# Editing a nanobody against 4a-hydroxytetrahydrobiopterin dehydratase

The target is 4a-hydroxytetrahydrobiopterin dehydratase from the Terrabacteria group.

Target sequence: MPAPENETRLDEAALASLLSSGGGWTRIGDSLTKTYTFKGFKGAVAFVNRVADAASAANHHPDIHLEAYKTVRIVLTTHIAHGLTDADVELAGTLDAVERPTGA

Starting nanobody, numbered sequentially along the chain: QVQLVESGGGLVQAGGSLRLSCAASGFTVSTALARWYRQAPGKEREWVAAIYRVNNPTYYADSVKGRFTISRDNAKNTVYLQMNSLKPEDTAVYYCNVRELLSPVSGLDYWGQGTQVTVSA

Computed backbone of the complex, before any changes:
Amino acid sequence: MPAPENETRLDEAALASLLSSGGGWTRIGDSLTKTYTFKGFKGAVAFVNRVADAASAANHHPDIHLEAYKTVRIVLTTHIAHGLTDADVELAGTLDAVERPTGA
Amino acid sequence: QVQLVESGGGLVQAGGSLRLSCAASGFTVSTALARWYRQAPGKEREWVAAIYRVNNPTYYADSVKGRFTISRDNAKNTVYLQMNSLKPEDTAVYYCNVRELLSPVSGLDYWGQGTQVTVSA
């Protein structure tokens, strides 16, 4: 019977799956980043609020950069780990499911 | 005490299907990262699939993508692995793992004892 095993703080296989998915996440050093572009300011702000809801539910918070009034750049990292953890991978996947305004 | 009990393994012909279950007691699966691993004789244990807590994002190893589906039933406190289109290469002992996240950087890992899956040609 296998013995209990301590889990690492980062599931490298899950991270690799996220990065190869074509969903727009890029690793830059110790961070994951993804950029979203909206039709206008209100859509961008609404998305920021939905990101905030998801982050609060996960108890893990990204840097959120609302730039050029309609571009949102999300940066994920775990500061106290000086790098990426499972919390970053989870939030990235959760944010992929966050419904974005399409300007419908 | 925390326990994970896998079930649903067995002998199946290639092309068949099995559903593995991982019933948890002593903690709540809705607050955990859940994963399946497998280990074939003479090989290292390999990751198969994961389901994360918030909005249930799922990830799969390339070798099982499209054939296996991980899911969670919070009412039954159980994690599942639906395995379709099984191949002899899927023969392994399958292990359930859950990680209870205490903080973004710390957690407790729990392992089941495994269930054997044997796929005959």
């Amino acid at each position: 019977m296998p013995a209990p095993e301590n889990e690492t703080r980062l599931d490298e296989a899950a991270l690799a799956s996220l990065l190869s998915s074509g969903g727009g996440w890029t690793r830059i050093g110790d961070s994951l980043t993804k950029t979203y572009t909206f039709k206008g300011f209100k859509g961008a702000v609404a998305f920021v609020n939905r990101v905030a809801d998801a982050a609060s539910a996960a108890n893990h918070h990204p840097d959120i950069h609302l730039e050029a009034y309609k571009t949102v750049r999300i940066v994920l990292t775990t500061h106290i780990a000086h790098g990426l953890t499972d919390a970053d991978v989870e939030l990235a996947g959760t944010l992929d499911a966050v419904e974005r305004p399409t300007g419908a | 005490q925390v326990q994970l009990v896998e079930s649903g393994g067995g002998l199946v012909q290639a092309g068949g299907s099995l559903r593995l279950s991982c019933a948890a007691s002593g903690f709540t699966v809705s607050t955990a990262l859940a994963r399946w691993y497998r280990q074939a004789p003479g090989k290292e244990r390999e990751w198969v699939a994961a389901i994360y807590r918030v909005n249930n994002p799922t990830y799969y190893a390339d070798s099982v993508k499209g054939r296996f589906t991980i899911s969670r039933d919070n009412a039954k406190n159980t994690v599942y692995l639906q395995m379709n289109s099984l191949k002899p290469e899927d023969t392994a002992v399958y292990y359930c793992n859950v990680r209870e996240l205490l903080s973004p950087v710390s957690g407790l890992d729990y392992w089941g004892q495994g269930t054997q899956v044997t796929v005959s040609a």

Nothing here is measured: all structures and outcomes are computed predictions.

## CDR2 and CDR3 around target D86 and E90

Step 1 makes Y52F in the binder's CDR2, where the tyrosine rests against target A14, D86, V89 and E90. Taken on its own, the edit is predicted to disfavor binding, so the starting nanobody remains the working design. The variant cannot be placed reliably on the target. Phenylalanine lacks only the hydroxyl, which suggests that this polar group matters beside the two acidic residues.

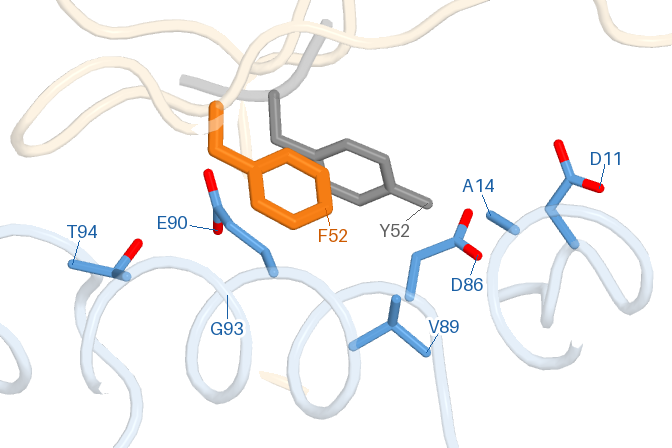
Y52F near target A14, D86, V89 and E90, with the old side chain in gray, the new one in orange and target residues in blue. The close-ups each come from a single predicted structure, whose polar contacts are dashed; some don't hold up in repeat predictions, and the text doesn't count them.

Step 2 makes R99L in CDR3. The arginine lies against target R9 and forms a salt bridge with target D86. By the model's reckoning, the variant is a far weaker binder than the working design, and it is dropped. No dependable pose emerges, plausibly because leucine has no charge to pair with the aspartate.

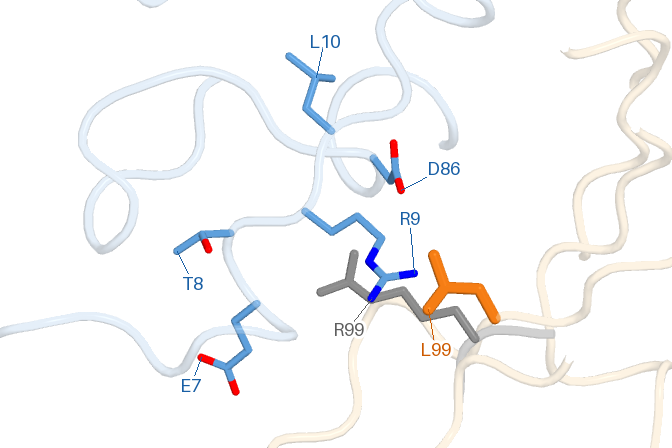
R99L with target E7, T8, R9, L10 and D86.

Step 3 makes Y52D, replacing the ring that meets target A14, D86, V89 and E90 with a short acid. Predicted binding deteriorates sharply, and the tyrosine stays. The variant's position on the target is uncertain. Aspartate likely gives up the ring's packing while bringing a negative charge close to two others.

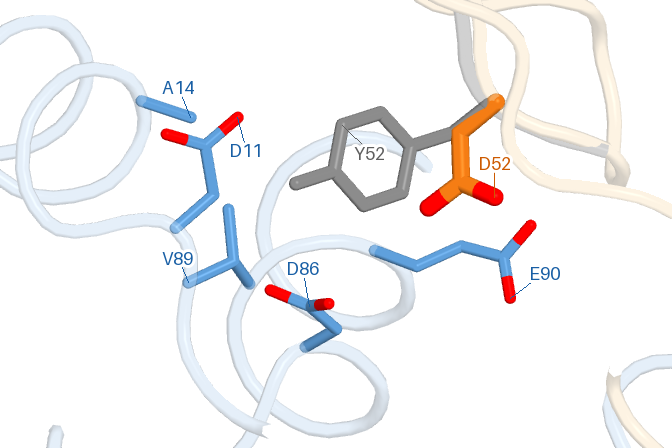
Y52D laid onto the earlier design's pose, near target A14, D86, V89 and E90.

Step 4 makes R99E, reversing the charge of the residue that touches target R9 and pairs with target D86. On its own, the edit appears in the model to disfavor binding strongly, and it is discarded. The model settles on no clear complex. With neutral and acidic replacements both faring badly, the lost salt bridge is a likely common cause.

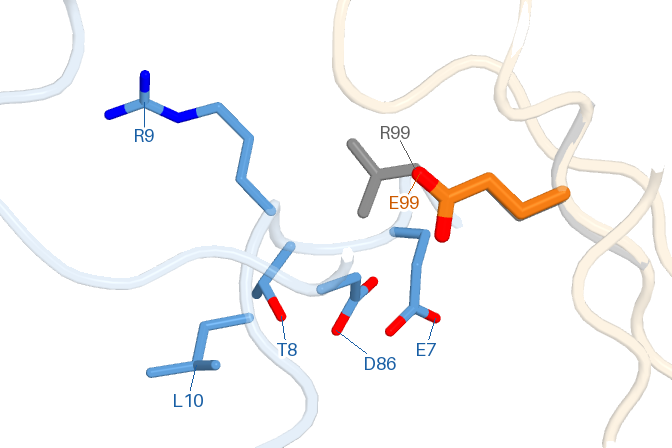
R99E laid onto the earlier design's pose, near target E7, R9 and D86.

Step 5 makes V54R in CDR2. The valine nestles against target A57, A58 and T94, while its backbone hydrogen-bonds to target E90 and T94. The model rates the variant a much weaker binder, so valine is retained. There is no trustworthy pose to inspect, but a long, charged side chain may crowd this helical surface and disturb the backbone bonds.

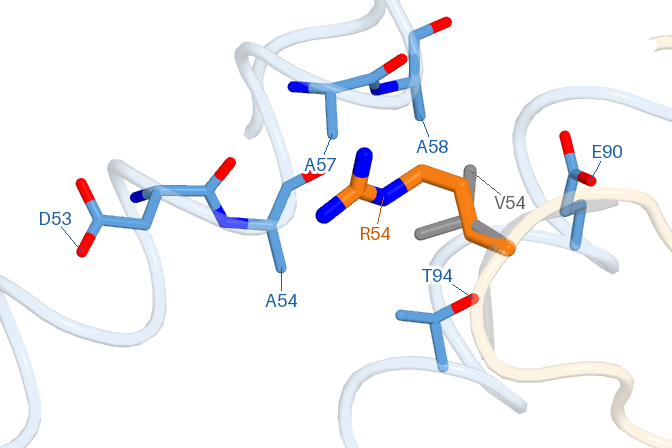
V54R laid onto the earlier design's pose, near target A57, A58, E90 and T94.

## CDR3 and the target's N-terminal segment

Step 6 makes D109S at a CDR3 position with no consistent contact with the target. Predicted binding improves, and the edit enters the working design. Binder S109 forms a backbone-to-backbone hydrogen bond with target E5, and both touches and hydrogen-bonds to target E7. Removing a negative charge probably lets the loop approach these glutamates.

Elsewhere, binder Y52 gains a hydrogen bond to target D86, binder V54 meets target E90, and the backbone of binder G107 bonds to target N6. Binder L33 loses touch with target D86.

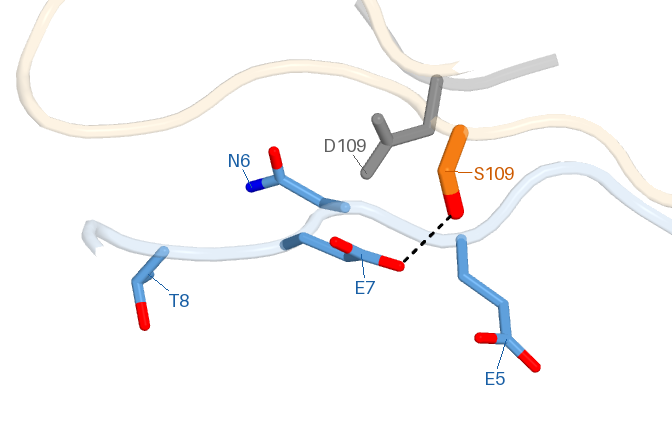
D109S with target E5, N6, E7 and T8.

Step 7 makes L108S next door, where the leucine leans on target N6. By itself, the edit appears roughly binding-neutral in the prediction and is not carried forward. The serine only grazes target P4, E5 and N6, and binder G107 loses its bond to target N6. Neither the leucine's bulk nor that bond seems essential.

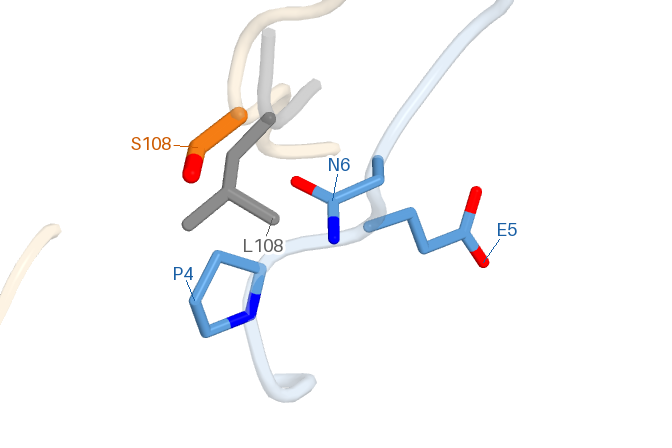
L108S with target P4, E5 and N6.

Step 8 makes S106D at a serine that only brushes target N6, E7, T8 and R9. By the model's reckoning, this variant is a stronger binder, and the working design now carries D109S and S106D. The aspartate lies against target E7, while binder V105 loses contact with target A81 and binder G107 loses its bond to target N6. These contacts do not explain the gain, especially as they put one acid beside another.

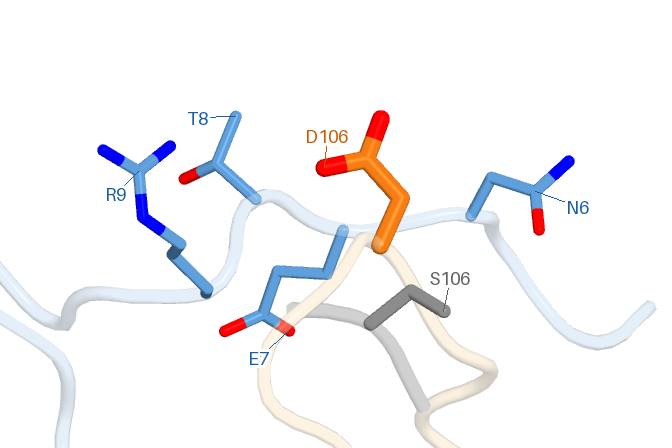
S106D with target N6, E7, T8 and R9.

## The CDR2 aromatics and the middle of CDR3

Step 9 makes Y52A. In the working design, this tyrosine touches target A14, D86, V89 and E90 and hydrogen-bonds to the aspartate. Modelled binding deteriorates greatly, and the edit is rejected. The variant finds no convincing placement. Comparing phenylalanine, aspartate and alanine suggests that losing the hydroxyl is costly, and losing the ring as well is more so.

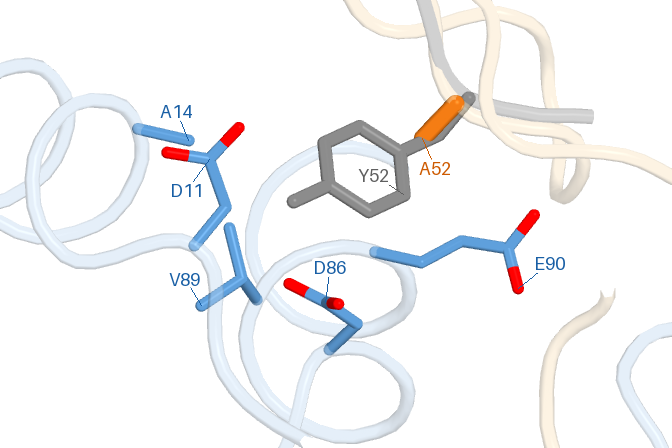
Y52A laid onto the earlier design's pose, near target A14, D86, V89 and E90.

Step 10 makes P104T in CDR3, where the proline sits against target I80. Taken alone, the edit is predicted to be about neutral for binding, and the proline stays. Threonine makes only glancing contact with target R9, T78 and I80, so the proline's rigidity and packing seem to contribute little.

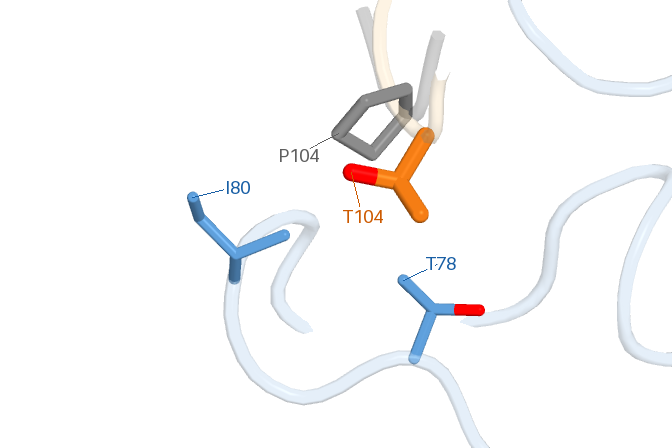
P104T with target T78 and I80.

Step 11 repeats L108S, now with S106D present and the leucine touching target P4 and N6. The model rates this variant a stronger binder than the working design, and L108S joins the two retained edits. The serine merely skims target N6, and the pose shifts. Binder P104 reaches target P4, and binder R99 comes close to the like charge of target R9. Binder R35, R99 and G107 all lose contacts with target E7.

These changes offer no obvious reason for the gain. Since S106D is the only difference from step 7, the value of a smaller residue here apparently depends on the rest of the loop.

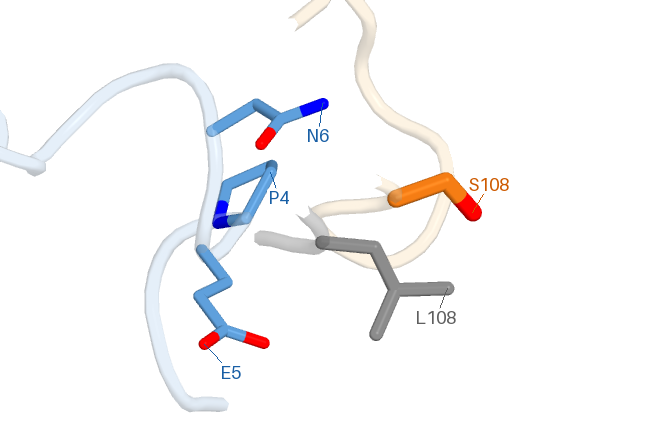
L108S beside target P4, E5 and N6.

Step 12 makes Y59F in CDR2. The tyrosine lies among target A14, S17, L18 and V89 and hydrogen-bonds to the backbone of target V89 and G93. Binding is expected to deteriorate sharply, so the edit is left out. Phenylalanine keeps the ring contacts but lacks the hydrogen bonds, which points to the hydroxyl as an anchor on the target helix. Binder L101 also parts from target D86, and binder P104 from target P4.

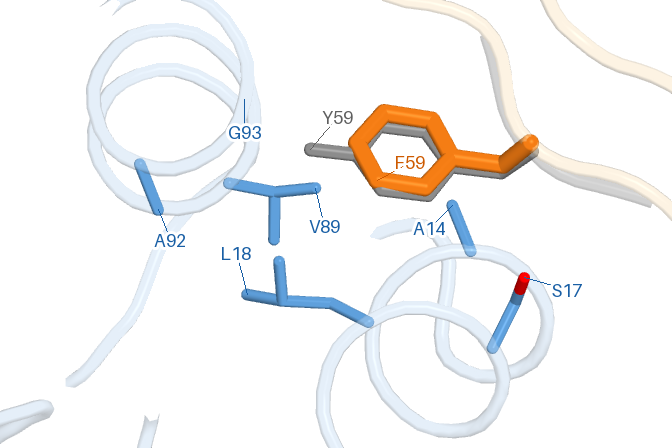
Y59F with target A14, S17, L18, V89 and G93.

## CDR1 at target D11

Step 13 makes R35K, changing the binder residue that forms a salt bridge with target D11. Taken on its own, the edit is predicted to disfavor binding heavily, and arginine is kept. Lysine preserves that bridge and adds one to target D86, but the pose shifts. Binder L33 gains contact with target D86, and binder Y37 with target D11. Meanwhile, binder W47 loses its hydrogen bond to target D11, and binder Y52 and N55 separate from target A14 and T94, respectively.

Positive charge alone seems insufficient. Arginine's broad, flat end may hold an alignment that suits the neighboring contacts.

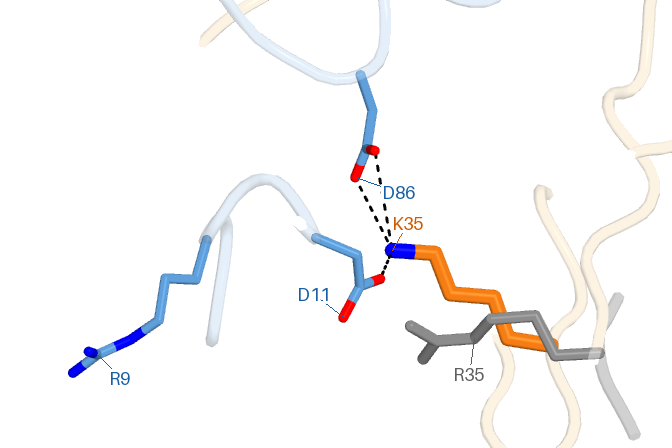
R35K with target R9, D11 and D86.

## Along the CDR3 loop

Step 14 makes L101R, where the leucine lies across target D86 and E90. By the model's reckoning, the variant is a far weaker binder, and it is set aside. The arginine pairs with neither acid and scarcely reaches target N59. In the shifted pose, binder R35, Y37 and L102 gain contacts, but binder Y52, V54 and P104 lose theirs with target A14, E90 and P4, respectively. Leucine's fit probably matters more here than a complementary charge.

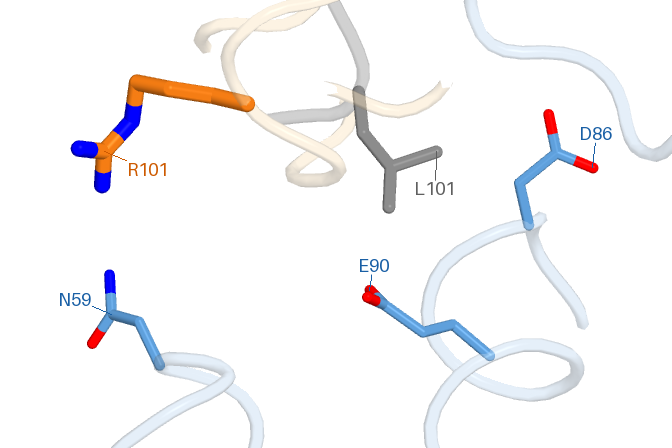
L101R with target N59, D86 and E90.

Step 15 makes S103D at a serine in faint contact with target N6 and E7. Predicted binding deteriorates severely, and the serine stays. The aspartate finds no lasting partner, and the pose shifts. Binder L33 takes up contact with target D86 as binder L101 loses it, binder Y52 leaves target A14, and binder R99's charge is no longer close to target R9. Repulsion from the target's acidic N-terminal segment is a possible cause, though no contact shows it directly.

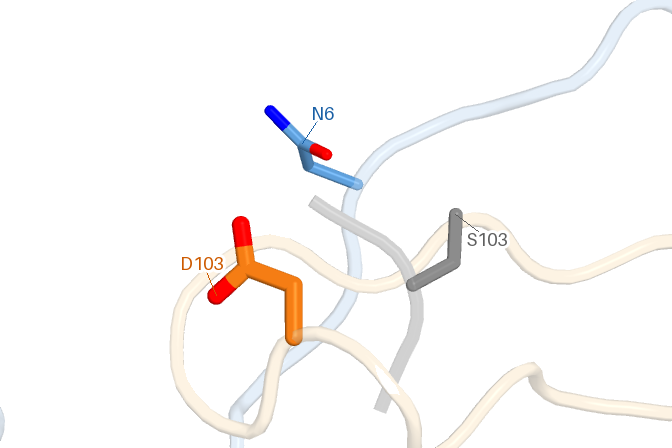
S103D with target N6.

Step 16 makes V105Q, where the valine hardly meets target N6. On its own, the edit appears about binding-neutral in the model, and the working design is unchanged. Glutamine makes no stable contact with the target, so the position probably tolerates the swap because it lies at the edge of the interface.

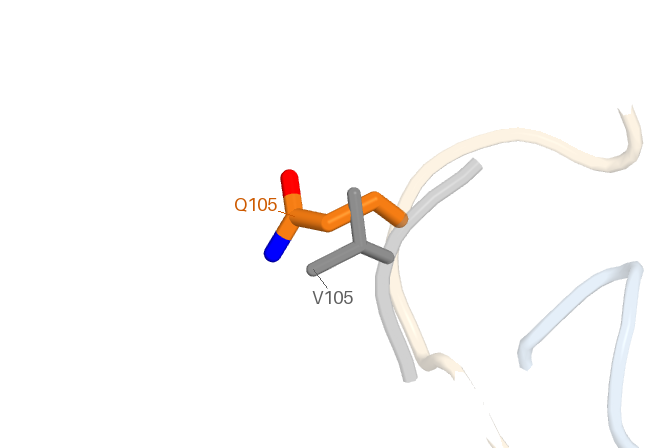
V105Q, with no target residue close enough to be drawn.

## The whole interface

The best design is the one from step 11, carrying S106D, L108S and D109S. It is predicted to bind far better than the starting nanobody, and its interface is modelled with confidence.

Final sequence: QVQLVESGGGLVQAGGSLRLSCAASGFTVSTALARWYRQAPGKEREWVAAIYRVNNPTYYADSVKGRFTISRDNAKNTVYLQMNSLKPEDTAVYYCNVRELLSPVDGSSYWGQGTQVTVSA

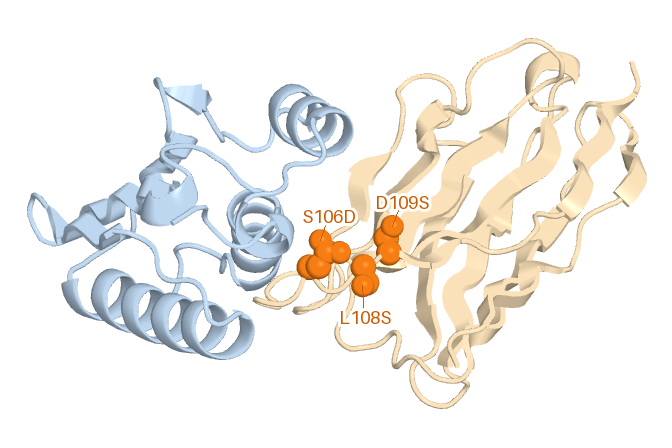
The final complex, with the target in pale blue, the binder in pale orange and the side chains that differ from the start as orange spheres.

The predictions favor a binder that keeps CDR2 closely fitted to the target's helices. That means tyrosine, with both ring and hydroxyl, at binder positions 52 and 59, and a compact valine at 54. Binder R53, which was never edited, adds a salt bridge to target E90. The predictions also favor arginine at binder positions 35 and 99, paired with target D11 and D86 respectively, and leucine at binder position 101.

The predicted gains come from CDR3 beside the target's N-terminal segment: serine in place of the acid at binder position 109, aspartate at 106, and serine at 108 once that aspartate is present. Binder positions 104 and 105 tolerate the polar replacements tried.

The predictions disfavor acids at binder positions 52, 99 and 103, arginine at 54 or 101, and removal of the ring at 52 or the charge at 99. They also warn against the seemingly mild swaps of either interface tyrosine, Y52 or Y59, to phenylalanine and of binder R35 to lysine.